Fitting a nanobody to bacterial chorismate mutase

This site on bacterial chorismate mutase poses a problem of mixed chemistry. Its largely helical surface sets glutamates and lysines, which are costly to strip of water, beside leucines and isoleucines, which favor burial. A nanobody must accommodate both.

Target sequence: MAVKGIRGAITVKSNSIADIKEAVIELLEQMLKQNSIEIKNISHVIFTMTEDLNAAFPAKFARTELGFTETAMMCFNEIDVPGALEKCLRILIVLNCKDDFVPQFVYLKGAEILRK

Starting nanobody: QVQLQESGGGLVQAGGSLTLSCAVSGLTSSIRAVGWFRQAPGKEREFVAAIAGRVGLEYYTDSVKGRFTISRDNAKNTVFLQMNSLKPEDTAVYYCAARREGRGLIIYKEKDVDYWGQGTQVTVSS

In silico complex, binder last:
Amino acid sequence: MAVKGIRGAITVKSNSIADIKEAVIELLEQMLKQNSIEIKNISHVIFTMTEDLNAAFPAKFARTELGFTETAMMCFNEIDVPGALEKCLRILIVLNCKDDFVPQFVYLKGAEILRK
Amino acid sequence: QVQLQESGGGLVQAGGSLTLSCAVSGLTSSIRAVGWFRQAPGKEREFVAAIAGRVGLEYYTDSVKGRFTISRDNAKNTVFLQMNSLKPEDTAVYYCAARREGRGLIIYKEKDVDYWGQGTQVTVSS
Repeated sequence: MAVKGIRGAITVKSNSIADIKEAVIELLEQMLKQNSIEIKNISHVIFTMTEDLNAAFPAKFARTELGFTETAMMCFNEIDVPGALEKCLRILIVLNCKDDFVPQFVYLKGAEILRK
Repeated sequence: QVQLQESGGGLVQAGGSLTLSCAVSGLTSSIRAVGWFRQAPGKEREFVAAIAGRVGLEYYTDSVKGRFTISRDNAKNTVFLQMNSLKPEDTAVYYCAARREGRGLIIYKEKDVDYWGQGTQVTVSS
């Protein structure tokens, strides 16, 4: 058995509750699907948002919309590096898994540039 | 305002296969998860399988993993449960169940269910 991290990122249309909520749902559902994740096997989740996104805590929507009710979660600001991608939500899932599991990182919308 | 209509139940020999269907009608846009529960004689109703979210996240109880497959056709608002390698222990009334958006995507217990179907009997003979 191993512990592995799964990275995901998505750009958010605007700094609003609705747009942050939709971005969390879209990104998390794809991370769960592409990695065949059972929520019970998640150790914890870290969310970051760039400084231009502060209308809501993204972890709230993971709990209310996807049922992450028993999952330890924390939200952070992203490091403010000049020229970095704006309006970006990042998620790190830390997963209990088999030793041969290969994480599939998920980059959506404007965050596809981070795949490089 | 949401109706669930099951079909496909019946009698089948052990080792056989059966496909259940659940047609969802009414305010279908408000439904984010659809699944199946079953109730054997003298037992409590238990979770079997569910499909949830826009991407079709699949969940199964341990006793059916590898034998049952849940799927959906979004164009027809229909969810299917393909049941293979059936055992006498699978004999039960199978209920379609649905969960509204805003309550989480996962259905594991009766309290998680907003809408129930009428049930369809599945009988597996030895």

All structures here are computed, and the effect of each substitution is inferred from a model's assessment of the interface, not measured. Numbering runs sequentially along each chain, with no antibody scheme. Substitutions are always in the binder, and each variant is made from and compared with the reference, the best design so far.

Problem: In CDR3, the binder's L105 rests against target E29 and L66 and shares a backbone hydrogen bond with E65. What does L105R do?

Solution: It brings a large predicted loss, and the model cannot place the binder reliably. A charged arginine probably suits the nonpolar contact with target L66 poorly.

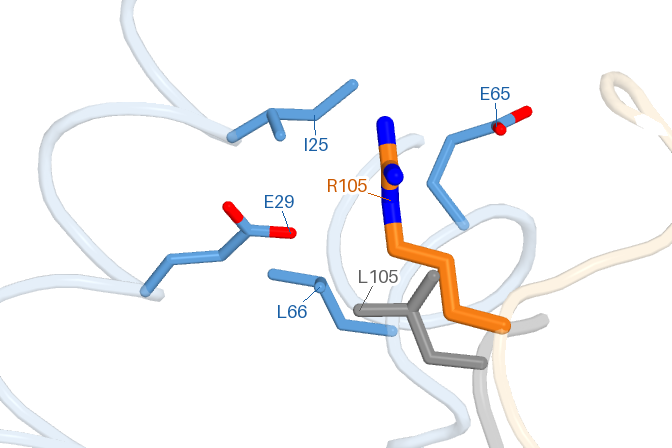
L105R near target E29, E65 and L66, with the old side chain gray, the new one orange and target residues blue. Each close-up shows one of several predicted models, with close polar atoms joined by dashes; only those that persist from model to model count as bonds in the text.

Problem: In CDR2, G53 grazes target E29, R54 forms a salt bridge with target E22 and a backbone hydrogen bond to E29, and L57 lies against target L32 and K33. How do G53H, R54Y and L57W fare together?

Solution: The predicted loss is large, with no dependable binding arrangement. Three bulky rings may crowd the loop, but the blame cannot be divided.

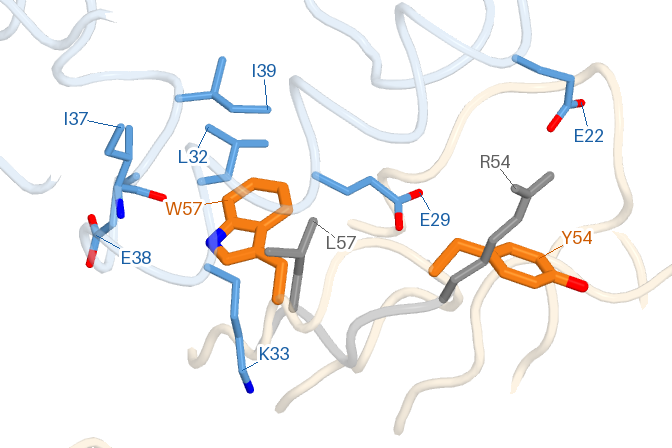
R54Y and L57W, overlaid on the reference pose, near target E22, E29, L32 and K33.

Problem: The backbone of G104 in CDR3 hydrogen bonds to that of target T64. What follows from G104Q?

Solution: A predicted loss follows, and the binder's placement becomes uncertain. The loop may need glycine's small size or unusual backbone freedom.

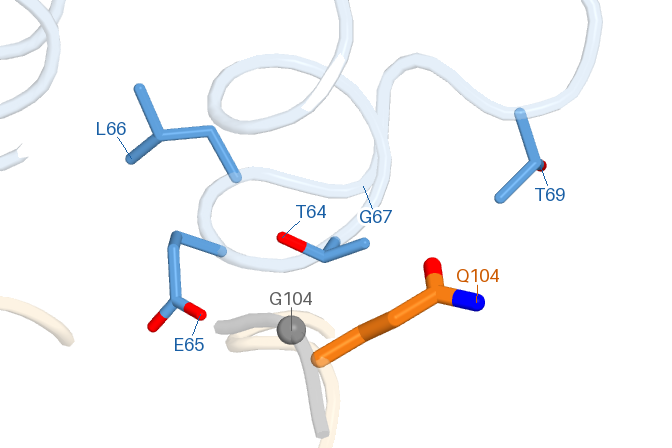
G104Q beside target T64, E65 and L66.

Problem: Nearby, the binder's G102 brushes target T64 and E65. What happens when G102A adds a methyl group?

Solution: The result is a predicted loss, without a trustworthy pose. Space or flexibility may be limiting here too.

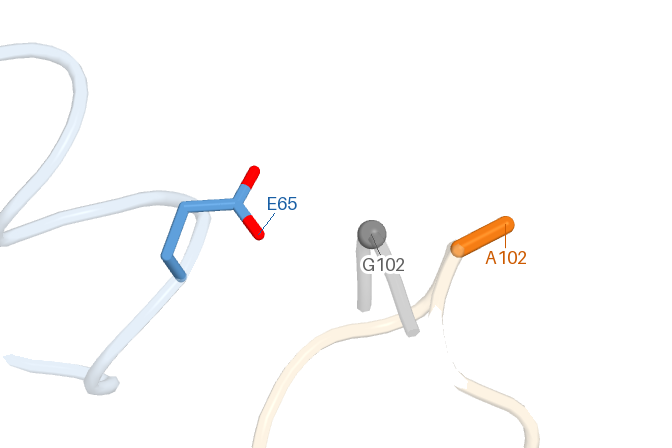
G102A beside target E65.

Problem: Binder residues G53, Y59 and G102 make only glancing contact, with target E29, I39 and the T64/E65 pair respectively. What comes of combining G53P, Y59L and G102L?

Solution: This variant suffers a large predicted loss and finds no convincing fit. Leucine may repeat alanine's trouble at position 102, though a rigid proline or a missing tyrosine ring could also contribute.

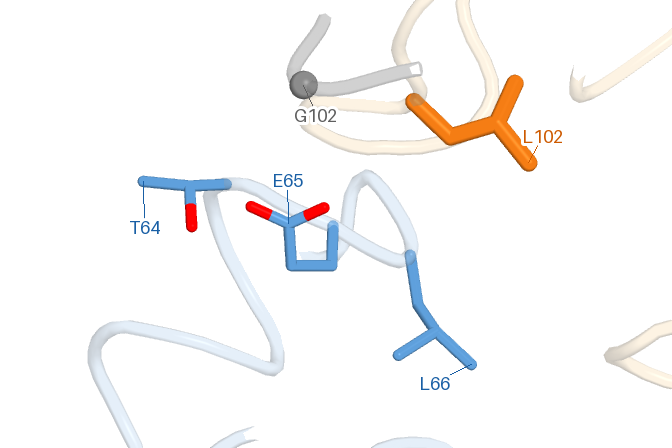
G102L, overlaid on the reference pose, near target T64, E65 and L66.

Problem: In CDR2, A52 has no stable target contact, R54 bonds to target E22 and E29, and L57 leans on target L32 and K33. What do A52T, R54K and L57Y do together?

Solution: They give a predicted gain, and all three enter the reference. T52 hydrogen bonds to target E29, while Y57 keeps leucine's contacts and hydrogen bonds to the backbone of target I37. K54 gives up arginine's bonds and only skims target E22.

Elsewhere, the binder's D62 pairs with target K40 while approaching the like-charged E38, and the binder's I106 settles against target L66. Backbone hydrogen bonds from V55 to target K33 and from G104 to target T64 disappear. The two new hydroxyls plausibly help by satisfying polar target groups, but this variant isolates neither.

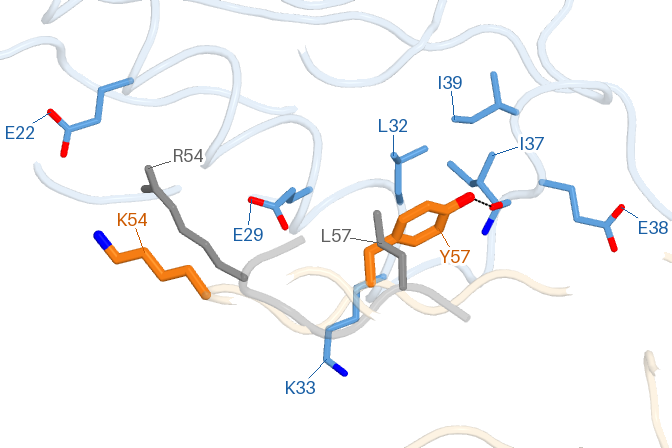
L57Y and R54K near target E22, E29, L32, K33 and I37.

Problem: Y108 in CDR3 makes no lasting contact with the target. What is the effect of Y108A?

Solution: The model predicts a loss. Alanine makes no lasting contact either, and target E29 loses both its hydrogen bond with the binder's T52 and its packing with L105. The tyrosine may support the binding loops from behind.

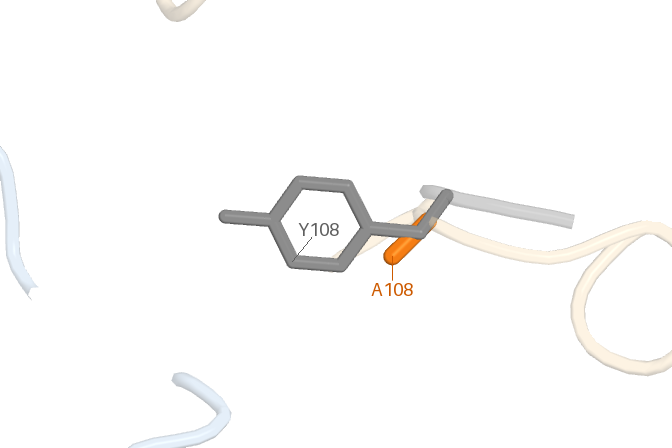
Y108A, with no target residue close enough to draw.

Problem: The binder's I106 now sits against target L66. How does I106S compare?

Solution: It shows a large predicted loss, leaving the complex poorly defined. Small, polar serine probably cannot replace the hydrophobic contact.

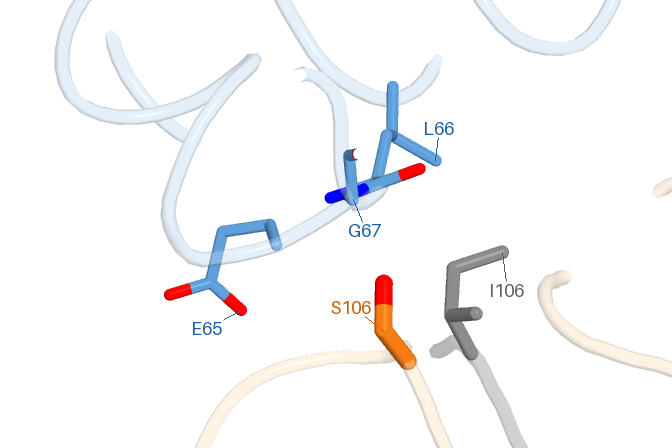
I106S near target E65, L66 and G67.

Problem: R32 in CDR1 grazes target I25, Y57 engages target L32, K33 and I37, and I106 meets target L66. What results from R32T, Y57W and I106M?

Solution: A large predicted loss results, with no reliable placement. Tryptophan lacks tyrosine's hydroxyl and methionine lacks isoleucine's branched shape, but any of the three substitutions could be responsible.

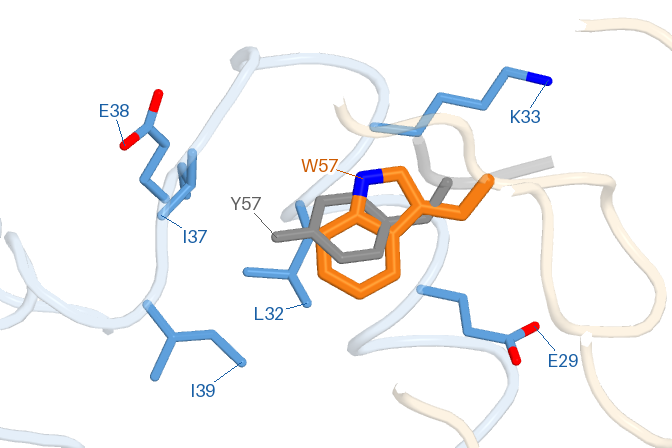
Y57W near target L32, K33 and I37.

Problem: E58 in CDR2 lightly touches target K33. What does shortening it through E58D do?

Solution: It yields a predicted gain, so D58 joins the reference. Aspartate also touches target K33 only lightly, and the contacts do not explain the result. The shorter chain might hold its negative charge more favorably near the lysine.

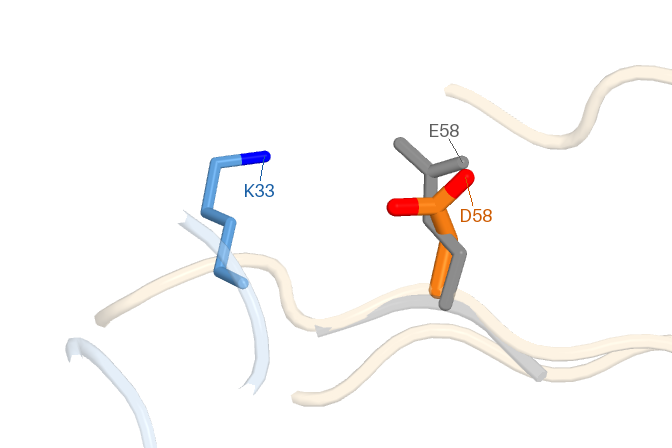
E58D beside target K33.

Problem: The binder's Y57 lies against target L32 and K33 and bonds to the I37 backbone. What happens when Y57L restores the starting residue?

Solution: Reverting causes a predicted loss. Leucine keeps the packing but cannot make the hydrogen bond. The binder's T52 also loses its bond to target E29, and its D62 parts from target E38 and K40. Tyrosine therefore seems to help position the wider interface.

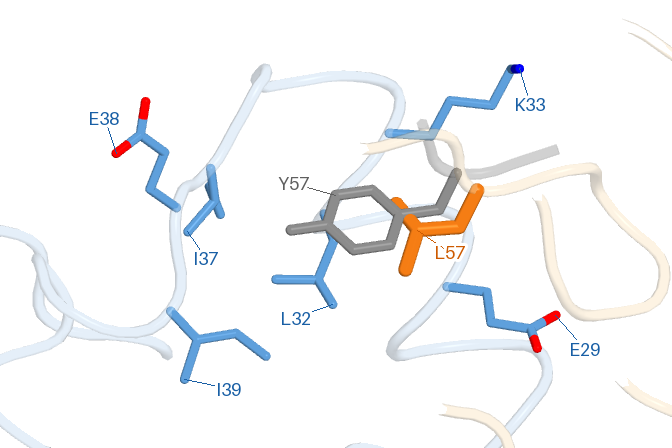
Y57L near target L32, K33 and I37.

Problem: Y57F keeps the ring that meets target L32 and K33 and removes the hydroxyl that reaches I37. How does it fare?

Solution: Here the predicted loss is large. F57 retains only the contact with target L32, suggesting that the hydroxyl anchors the ring. The missing bond alone cannot explain why phenylalanine fares worse than leucine, which also lacks it.

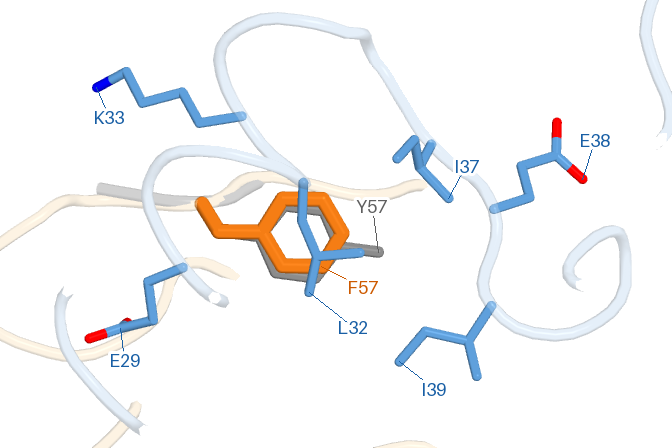
Y57F near target L32, K33 and I37.

Problem: In the current reference, G104 just brushes target T64 and E65. What does G104K do beside that glutamate?

Solution: It produces a large predicted loss, even though K104 presses against target T64 and the binder's R32 gains a salt bridge with target E65. The cost of replacing glycine apparently outweighs these additions.

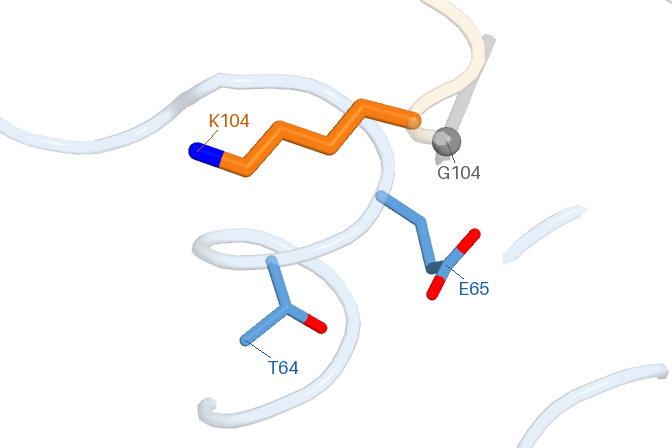
G104K beside target T64 and E65.

Problem: The binder's R32 makes only marginal contact with target I25. What follows when R32Q removes its charge?

Solution: A loss is predicted. Q32 has no stable target contact, T52 loses its bond to target E29, and Y57 comes away from target K33. Arginine may help indirectly, through loop organization or attraction to acidic target residues.

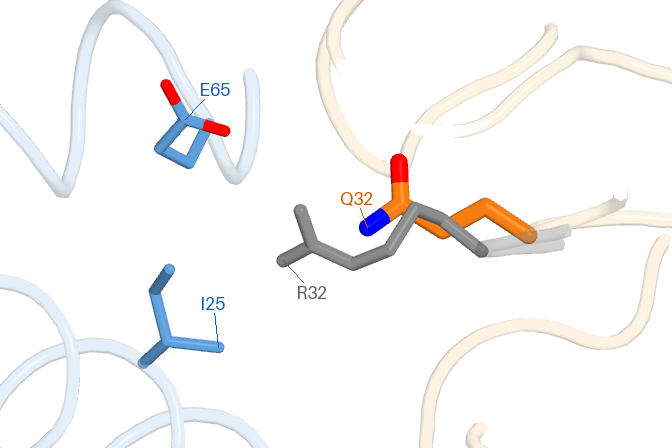
R32Q near target I25 and E65.

Problem: The binder's Y57 contacts target L32, K33 and I37, its I106 contacts target L66, and its D114 in CDR3 has no steady target partner. What do Y57I, I106D and D114N do together?

Solution: The combination incurs a large predicted loss, and no credible pose emerges. Removing the tyrosine and putting a charge beside target L66 are both plausible causes, though neither is isolated.

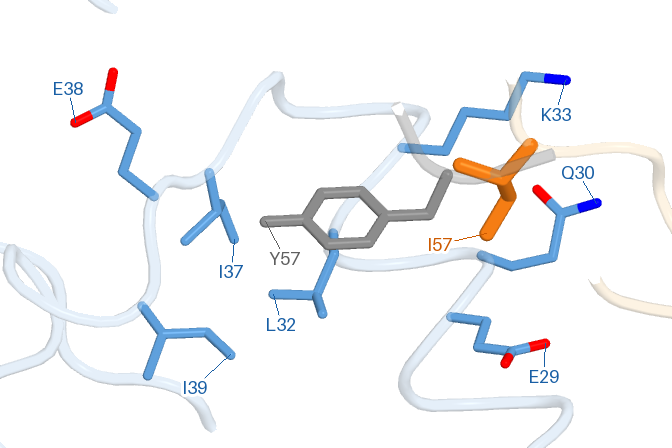
Y57I near target L32, K33 and I37.

Problem: G104N puts a short, neutral amide where the binder's glycine skims target T64 and E65. How does it compare?

Solution: The outcome is a predicted loss. N104 rests against target E65, which also gains a salt bridge with the binder's R32. As with lysine, the added contacts may come at the expense of loop shape.

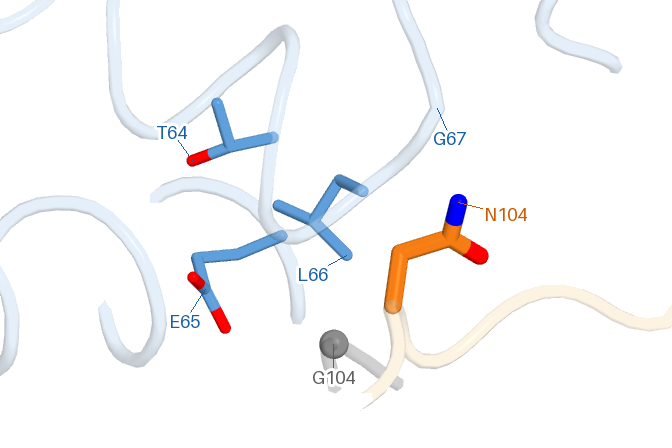
G104N beside target T64, E65 and L66.

Problem: G104L offers a hydrophobic side chain in place of the same light contact with target T64 and E65. What is the result?

Solution: It is a large predicted loss, with the binder's position unresolved. Polar, charged and nonpolar replacements all fall short, which points to glycine's size or flexibility.

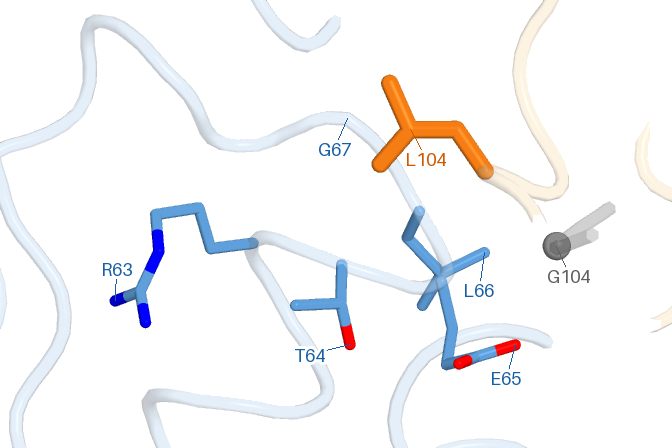
G104L near target T64, E65 and L66.

Problem: G53 in CDR2 now has no persistent target contact. What does G53A do?

Solution: A predicted gain carries A53 into the reference. Alanine has no persistent target contact either, so the contacts offer no explanation. Its methyl group may steady the loop in a useful shape.

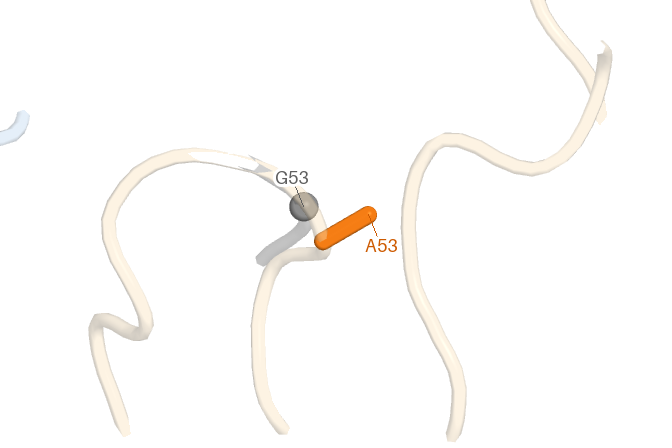
G53A, with no target residue close enough to draw.

The best design overall carries A52T, G53A, R54K, L57Y and E58D. It represents a large predicted gain over the start, and its interface is modelled with moderate confidence.

Final nanobody: QVQLQESGGGLVQAGGSLTLSCAVSGLTSSIRAVGWFRQAPGKEREFVAAITAKVGYDYYTDSVKGRFTISRDNAKNTVFLQMNSLKPEDTAVYYCAARREGRGLIIYKEKDVDYWGQGTQVTVSS

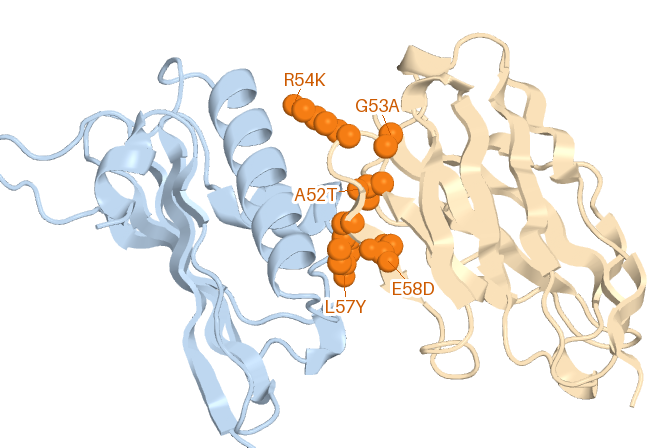
The final complex, with the target pale blue, the binder pale orange and side chains that differ from the start as orange spheres.

For this target, the predictions favor hydrophobic packing bordered by well-placed polar groups. In CDR2, they favor tyrosine at 57, with its ring against target L32 and K33 and its hydroxyl at the I37 backbone. T52 offers a hydrogen bond to target E29, V55 lies across target E29, Q30 and K33, and the G56 backbone bonds to target K33. In CDR3, branched nonpolar residues at 105 and 106 cover target L66, and L105 also makes a backbone hydrogen bond with target E65.

Complementary charges surround this core in the final model, where the binder's D58, D62 and K65 form salt bridges with target K33, K40 and E38 respectively. The predictions also favor R32, A53 and Y108 in the binder, despite their having little or no direct contact. They argue against removing the hydroxyl at 57, putting polar or charged residues at 105 or 106, and adding side chains at G102 or G104, even where doing so creates new contacts.